Researcher: The target is a DUF302 domain-containing protein from Thermococcus, possibly just one domain of it, and the binder is a 70-residue minibinder.

Target: MEDMMKQMVKGVKSKHGFEETLERIKKKVDELGWSVIGEYDFTEKLGIRFAIVEICNKEFAKKALEKPENRWISAMMPCKFSIIEMPDGVYVFGMNMGLFAKIVPGELGELLSEVAKVDEELINSVL

Starting binder: QNELLRLMKRFIAGDEEAARELRRFFEEFGGPKAKKLFEQAEKTKDPGVKAEILAVAFNKLMDEKLAALQ

Co-folded model of the target and the binder:
Amino acid sequence: MEDMMKQMVKGVKSKHGFEETLERIKKKVDELGWSVIGEYDFTEKLGIRFAIVEICNKEFAKKALEKPENRWISAMMPCKFSIIEMPDGVYVFGMNMGLFAKIVPGELGELLSEVAKVDEELINSVL
Amino acid sequence: QNELLRLMKRFIAGDEEAARELRRFFEEFGGPKAKKLFEQAEKTKDPGVKAEILAVAFNKLMDEKLAALQ
């Protein structure tokens, strides 16, 4: 059961500290043509270095929501990434959108596959 | 990561063993909203709609885990 939990996310260990990892992620989002639309820092609340970055691309969002029958996908928007301190270093985690892309039919599934490629490139940028 | 994908595809196709495995997963790790969504997916016969509800159930499971940290 824990192995299935791990398959729901993609994560990498950053070679950088918390602040640099966060800044590199935000810079990479911009380089990919996406926008950071939310950033939340939970460090004071939880006592561990932890932030969430929400990202959006207007063109992908417009396509995903164009047909009313696809608008259920709004429950999974925007894409979120956690930057979090672990005992052995800083990690970046995101949803494994590739899994969902492979079970969602039609044009929406194809769009999610493109999102999954962007998500993977983003989290791998801190390696 | 093929194991979870195969399980999800089997569930969507109506495989009862896959349904039992996913039900155990949601019982162990899911919060109230994720569990209700999974039950909805189980009752859904249309494979496309079933897949959509399943995807939302997994997303909600992660949201409920995050909320528990706040």

What is the site like?

Modeller: It is largely hydrophobic and rich in methionine. Target helices supply M4, M5, Q7, M8, W72, M76, L99, F100 and I103, with M1 in a loop and K80 and M95 on strands. Every structure and outcome here is a computed prediction, with no laboratory measurement behind it.

Researcher: What does E21K do to the starting binder?

Modeller: Predicted affinity is essentially unchanged. The edit reverses a charge in helix 2, but neither version has a reliable docked position, so there are no contacts to compare. The starting design remains the parent sequence, the best so far and the base for the next variant.

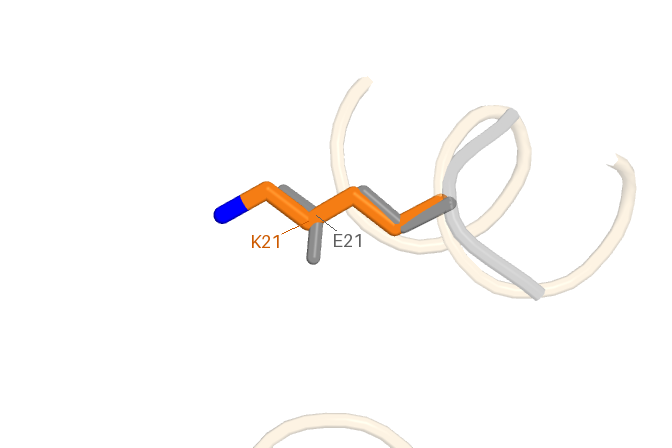
Binder edit E21K, with the old side chain gray and the new one orange; target residues would be blue, but none is near enough. These views use one predicted model apiece and draw its polar contacts as dashes; the text counts only contacts that most of the models share.

Researcher: What about N2S, F58L and N59H together?

Modeller: This variant is predicted to bind better, and it becomes the parent sequence. A definite binding arrangement now appears. S2, in the binder's opening loop, hydrogen-bonds to target Q7. In helix 4, L58 rests against target M8 and F100, and H59 against M76, M95 and F100. Leucine and a histidine ring could both suit that greasy surface, but no single edit can take the credit.

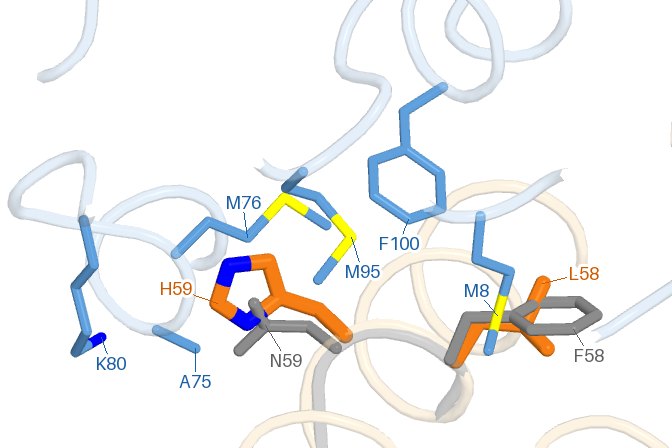
N59H and F58L beside target M8, M76, M95 and F100.

Researcher: And A51R, A55P and L58D, all in helix 4?

Modeller: Predicted affinity decreases sharply, and the binder no longer docks convincingly. In the parent sequence, A51 touches target I103, A55 touches F100, and L58 meets M8 and F100. Two charges now replace nonpolar contacts, and proline tends to break a helix, so any of the three could be responsible.

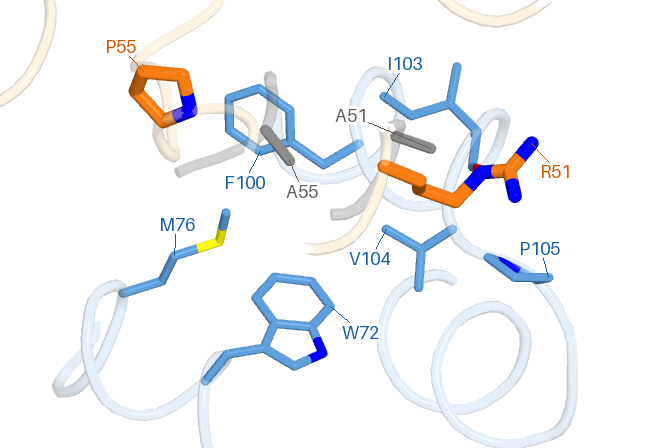
A55P and A51R laid onto the parent sequence's pose, near target W72, F100 and I103.

Researcher: How do V56L and L61M fare?

Modeller: They are predicted to stabilize the complex greatly, and both are carried forward. These helix 4 positions keep their partners, target W72 for 56 and target M5 for 61, while binder D63 loses a salt bridge to target K80. The longer leucine and flexible methionine may fit more snugly, though the contacts alone don't explain so large a gain.

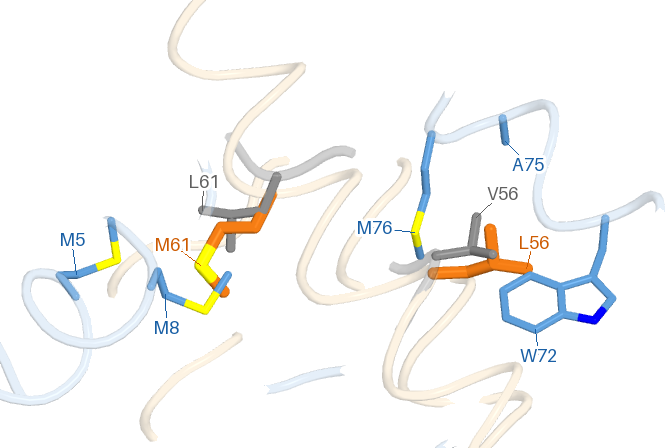
V56L and L61M with target M5, M8, W72 and M76.

Researcher: What happens with K9E, E52K and H59L?

Modeller: The variant is predicted to bind much more weakly. In helix 4, K52 still lies against target W72 but lacks the glutamate's hydrogen bond, while L59 keeps the histidine's partners. Position 9, in helix 1, only skims the target either way. Binder A55 gains W72, but L4, A51 and M62 lose target M8, I103 and M5, respectively. The missing bond is one suspect, since lysine cannot accept a hydrogen bond from tryptophan's ring NH.

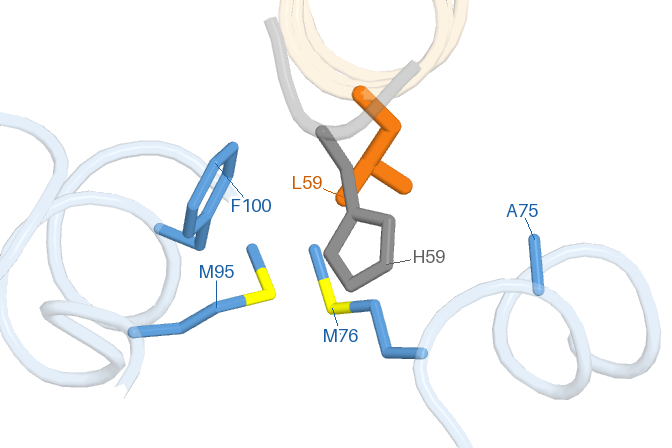
H59L among target A75, M76, M95 and F100.

Researcher: What of L4Y with E52I?

Modeller: That pair is predicted to be very harmful, and no dependable complex emerges. In the parent sequence, L4 of helix 1 nestles among target M4, Q7, M8 and L99, and its backbone hydrogen-bonds to Q7. Tyrosine may be too bulky there, while isoleucine at 52 cannot hydrogen-bond to target W72 through its side chain.

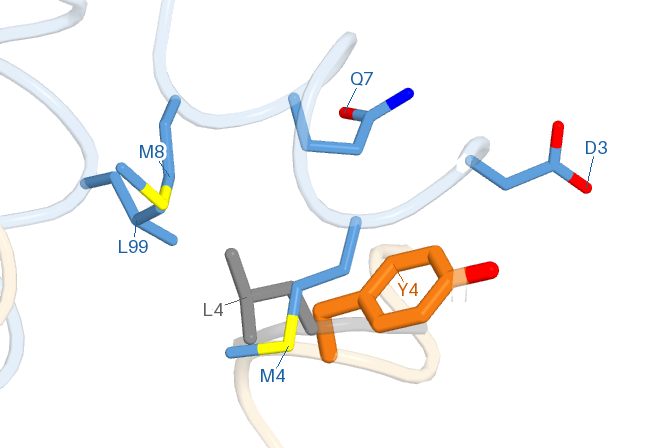
L4Y alongside target M4, Q7, M8 and L99.

Researcher: And V49R alone?

Modeller: Predicted affinity increases, so R49 joins the parent sequence. The valine, in helix 4, has no lasting contact with the target, whereas arginine just reaches target W72. Arginine can pair favorably with aromatic rings and suits a helix better than valine, but so faint a contact leaves the reason uncertain.

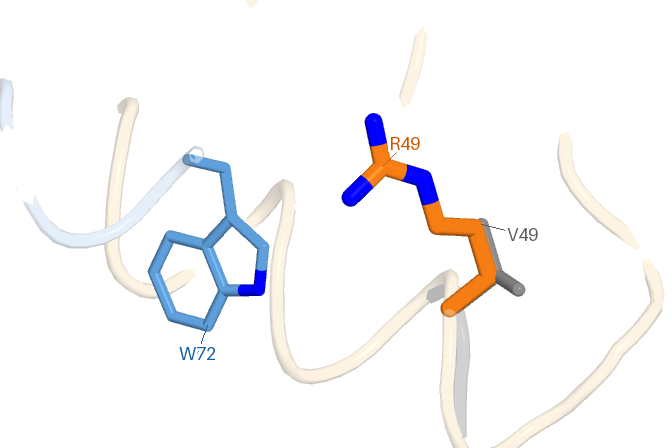
V49R near target W72.

Researcher: How about A55G, L56F and K65R?

Modeller: They are predicted to destabilize the complex severely, and the docking becomes unreliable. The original helix 4 residues touch target F100, W72 and M5, respectively. Glycine may loosen the helix and phenylalanine may crowd the tryptophan, but their effects cannot be separated from the arginine's.

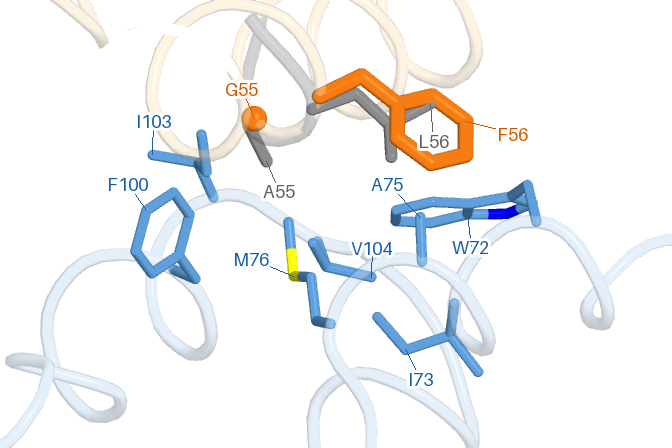
L56F and A55G near target W72, M76, F100 and I103.

Researcher: What if A55G comes with L7Q and E52A?

Modeller: That variant is predicted to bind far worse. Q7, in the binder's helix 1, only grazes target M4, where leucine sat firmly. A52 touches target W72 without the hydrogen bond, and G55 hardly reaches M76 and F100. Binder H59 also loses F100, although E3 gains M4. The likely problem is thinner packing in several places at once.

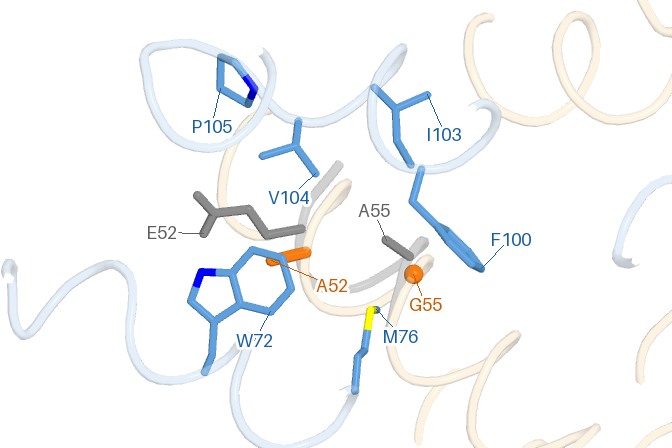
A55G and E52A with target W72, M76, F100 and I103.

Researcher: What do M8G, F29K and L56M do?

Modeller: Predicted affinity decreases. Binder M8, in helix 1, covers target L99 and I103, and glycine gives up both. Binder L5 and I12 lose those same partners, and E52 loses its hydrogen bond. M56 keeps target W72, and K29, in helix 2, keeps M1 and M5 while adding a salt bridge to E2. That new charge pair apparently cannot offset the losses.

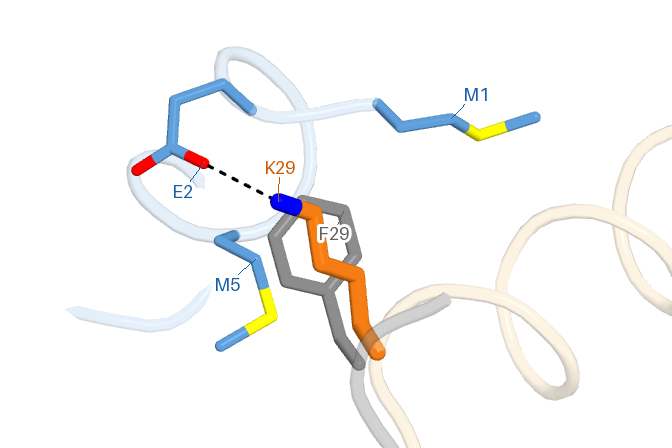
F29K beside target M1, E2 and M5.

Researcher: Does K36R matter?

Modeller: It is predicted to be harmless, with no real gain, so the parent sequence stands. The edit keeps the positive charge at a helix 3 position where neither side chain holds a contact with the target.

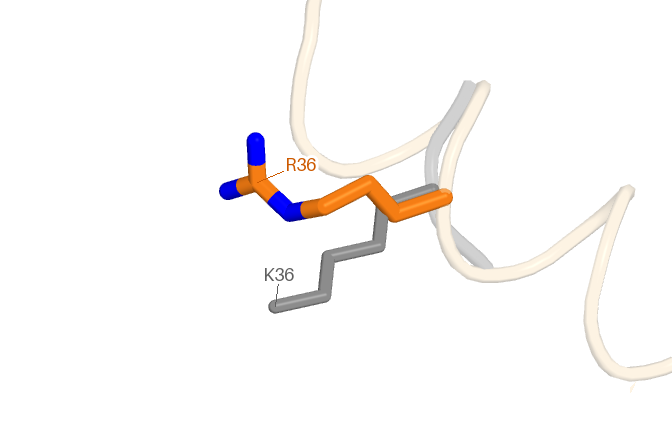
K36R, with no target residue close enough to draw.

Researcher: And E28D, A55V and L56K?

Modeller: Together they are predicted to be strongly harmful. The shorter D28, in helix 2, loses target M1. K56 stays against target W72, but brings a charge to it. V55 touches more than alanine does, adding target W72, M76, I103 and V104, yet binder H59 loses F100. Valine may wedge the surfaces apart, so extra contacts need not mean a better fit.

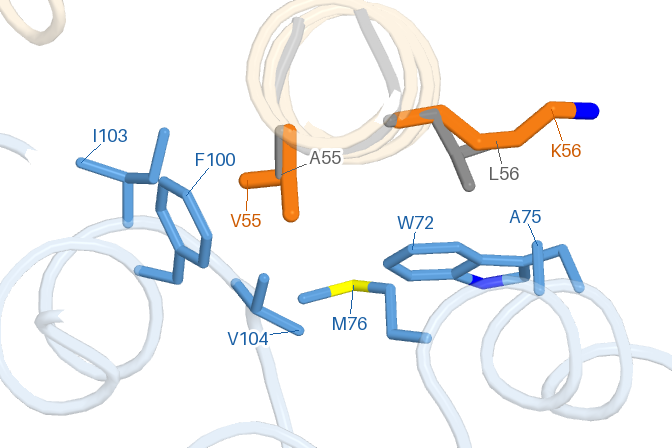
A55V and L56K among target W72, M76, F100, I103 and V104.

Researcher: How does M8F with R24E come out?

Modeller: Predicted affinity falls steeply. Binder F8 keeps target I103 but loses L99. Binder L4 loses L99 too, and the backbone hydrogen bonds from E3 and L4 to target Q7 disappear. E24, in helix 2, actually makes firmer contact with target M1. The pattern suggests that the rigid ring displaces helix 1, though the charge reversal could contribute.

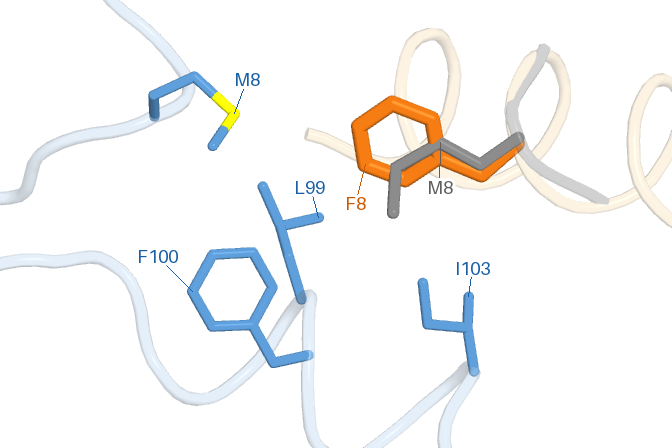
M8F next to target M8, L99, F100 and I103.

Researcher: What about F25L and E52L?

Modeller: The variant is predicted to bind much worse. In helix 2, F25 spans target M1, M4 and M5, and the smaller leucine misses M4. L52 leaves target W72 altogether for V104. Binder M8 and L56 pick up target F100 and M76, while K65 loses M5. Both an aromatic contact with methionine and the hydrogen bond to W72 are gone, and either could matter.

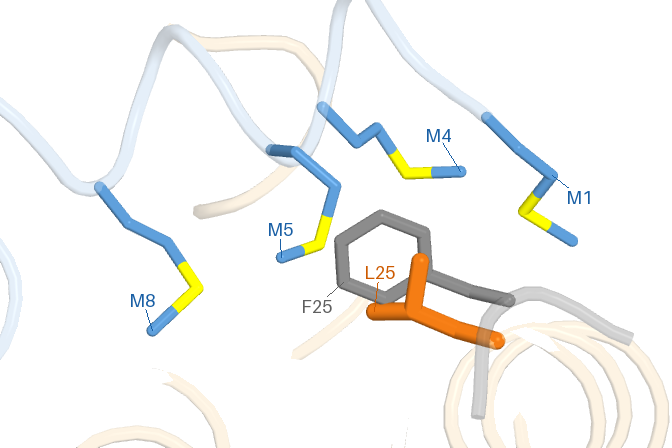
F25L against target M1, M4, M5 and M8.

Researcher: And E3P, M8A and M62F?

Modeller: These are predicted to destabilize the complex. In helix 1, P3 touches target Q7 but loses the backbone hydrogen bond, and A8 reaches I103 but not L99. In helix 4, F62 adds target V9 to the methionine's M5, M8 and M95. Meanwhile binder I12 loses I103, A55 loses F100 and E52 loses its hydrogen bond, which may outweigh that addition.

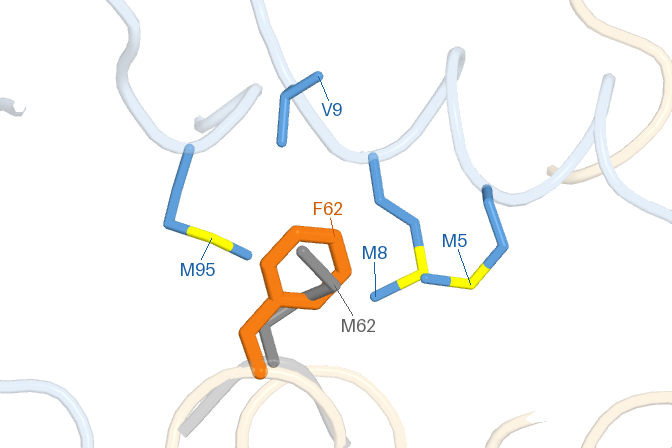
M62F with target M5, M8, V9 and M95.

Researcher: What does E21K do in the present parent sequence?

Modeller: Predicted affinity stays about level, and the edit is not kept. Glutamate and lysine both just brush target M1, which suggests that charge matters little at this edge of the interface.

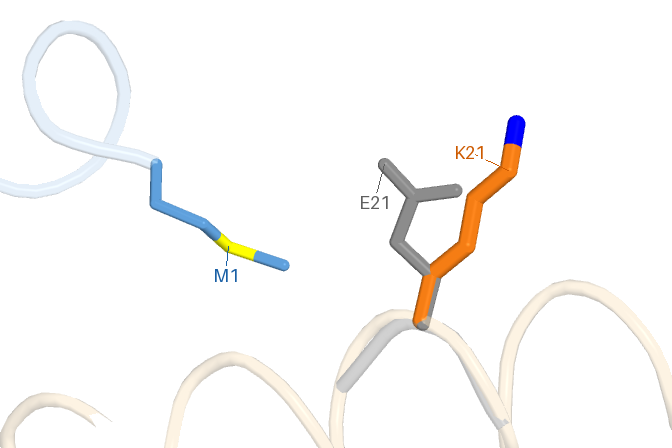
E21K near target M1.

Researcher: How about S2D, L7I and F29H?

Modeller: The variant is predicted to bind about as well, so the parent sequence stays. D2 loses the serine's hydrogen bond to target Q7, I7 only skims M4, and H29 keeps M5 but not M1. Binder E28 and M61 also lose target M1 and M5, respectively. These contacts seem dispensable, unless the edits compensate for one another.

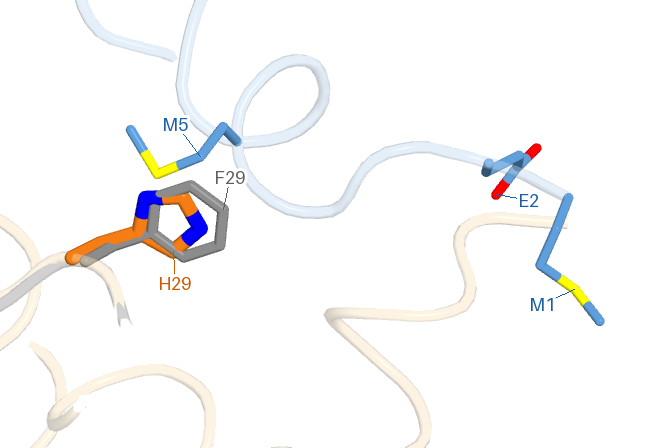
F29H beside target M1, E2 and M5.

Researcher: And E21K with F26I and F29N, all in helix 2?

Modeller: This variant is predicted to bind more tightly and becomes the parent sequence. K21 still brushes target M1, position 26 has no stable contact before or after, and N29 keeps M5 while giving up M1. The contacts don't account for the gain. Since E21K alone is neutral, replacing one or both phenylalanines probably matters, perhaps through the binder's own packing.

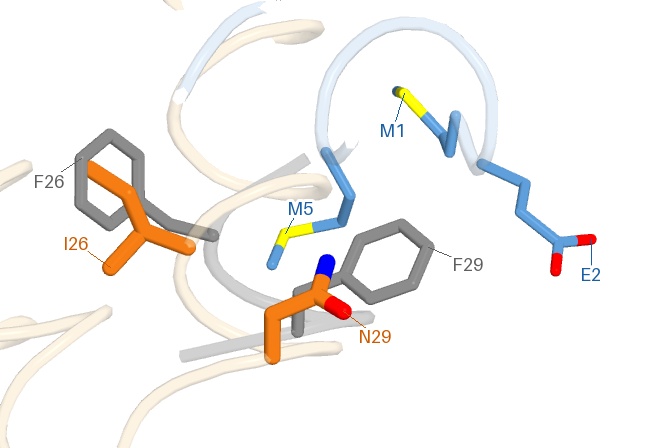
F29N and F26I, shown with target M1, E2 and M5.

Researcher: What do L4V, L7I and M8I do in helix 1?

Modeller: They are predicted to weaken binding greatly. V4 loses target M8 and the backbone hydrogen bond to Q7, I7 keeps M4, and I8 keeps I103 but loses L99. Binder S2, I12 and H59 also lose packing against target Q7, I103 and M95, respectively. All three new side chains branch close to the backbone, which may strain the helix and limit their reach.

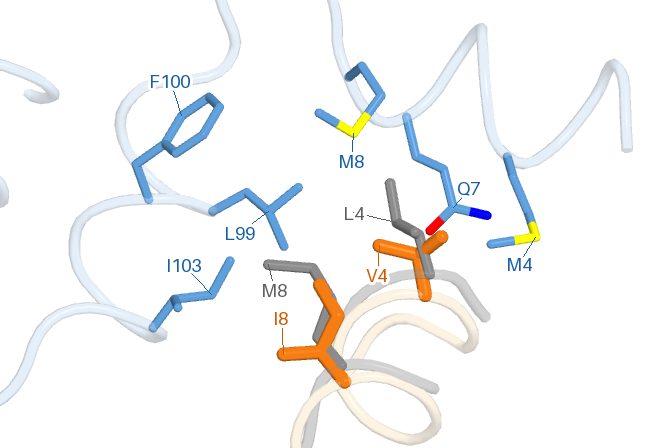
L4V and M8I among target M4, Q7, M8, L99 and I103.

Researcher: Which design is best overall?

Modeller: The one carrying N2S, E21K, F26I, F29N, V49R, V56L, F58L, N59H and L61M. It is predicted to bind far better than the start, with a confidently modelled interface that includes the salt bridge from binder D63 to target K80.

Final binder: QSELLRLMKRFIAGDEEAARKLRRFIEENGGPKAKKLFEQAEKTKDPGRKAEILALALHKMMDEKLAALQ

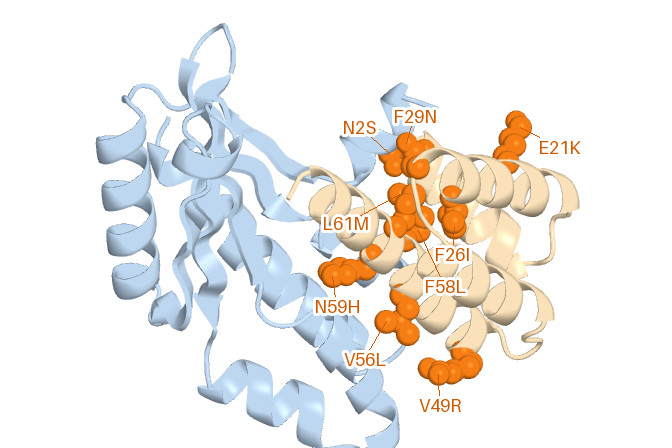
The final complex, with the target pale blue, the binder pale orange and the side chains that differ from the start as orange spheres.

Researcher: So what does this target want from a binder?

Modeller: The predictions favor a closely fitted, mostly nonpolar face. In helix 1, that means leucine at 4 against target M4, Q7, M8 and L99, and flexible methionine at 8 across L99 and I103. In helix 2, they favor phenylalanine at 25 against the target's N-terminal methionines, while 29 can be polar.

In helix 4, they favor small alanines at 51 and 55 against target I103 and F100, leucine at 56 on W72, leucine at 58 and histidine at 59 around F100, and methionines at 61 and 62 against M5 and M8. Glutamate at 52 supplies a hydrogen bond to W72, and arginine at 49 helps nearby.

They disfavor glycine or proline in the contacting helices, charges at the nonpolar positions 51, 56 and 58, and swapping binder L4, M8, E52 or A55 for the alternatives seen here. Those warnings come from combined edits, so they are firmest at 8, 52 and 55, where several different replacements all accompany weaker predicted binding.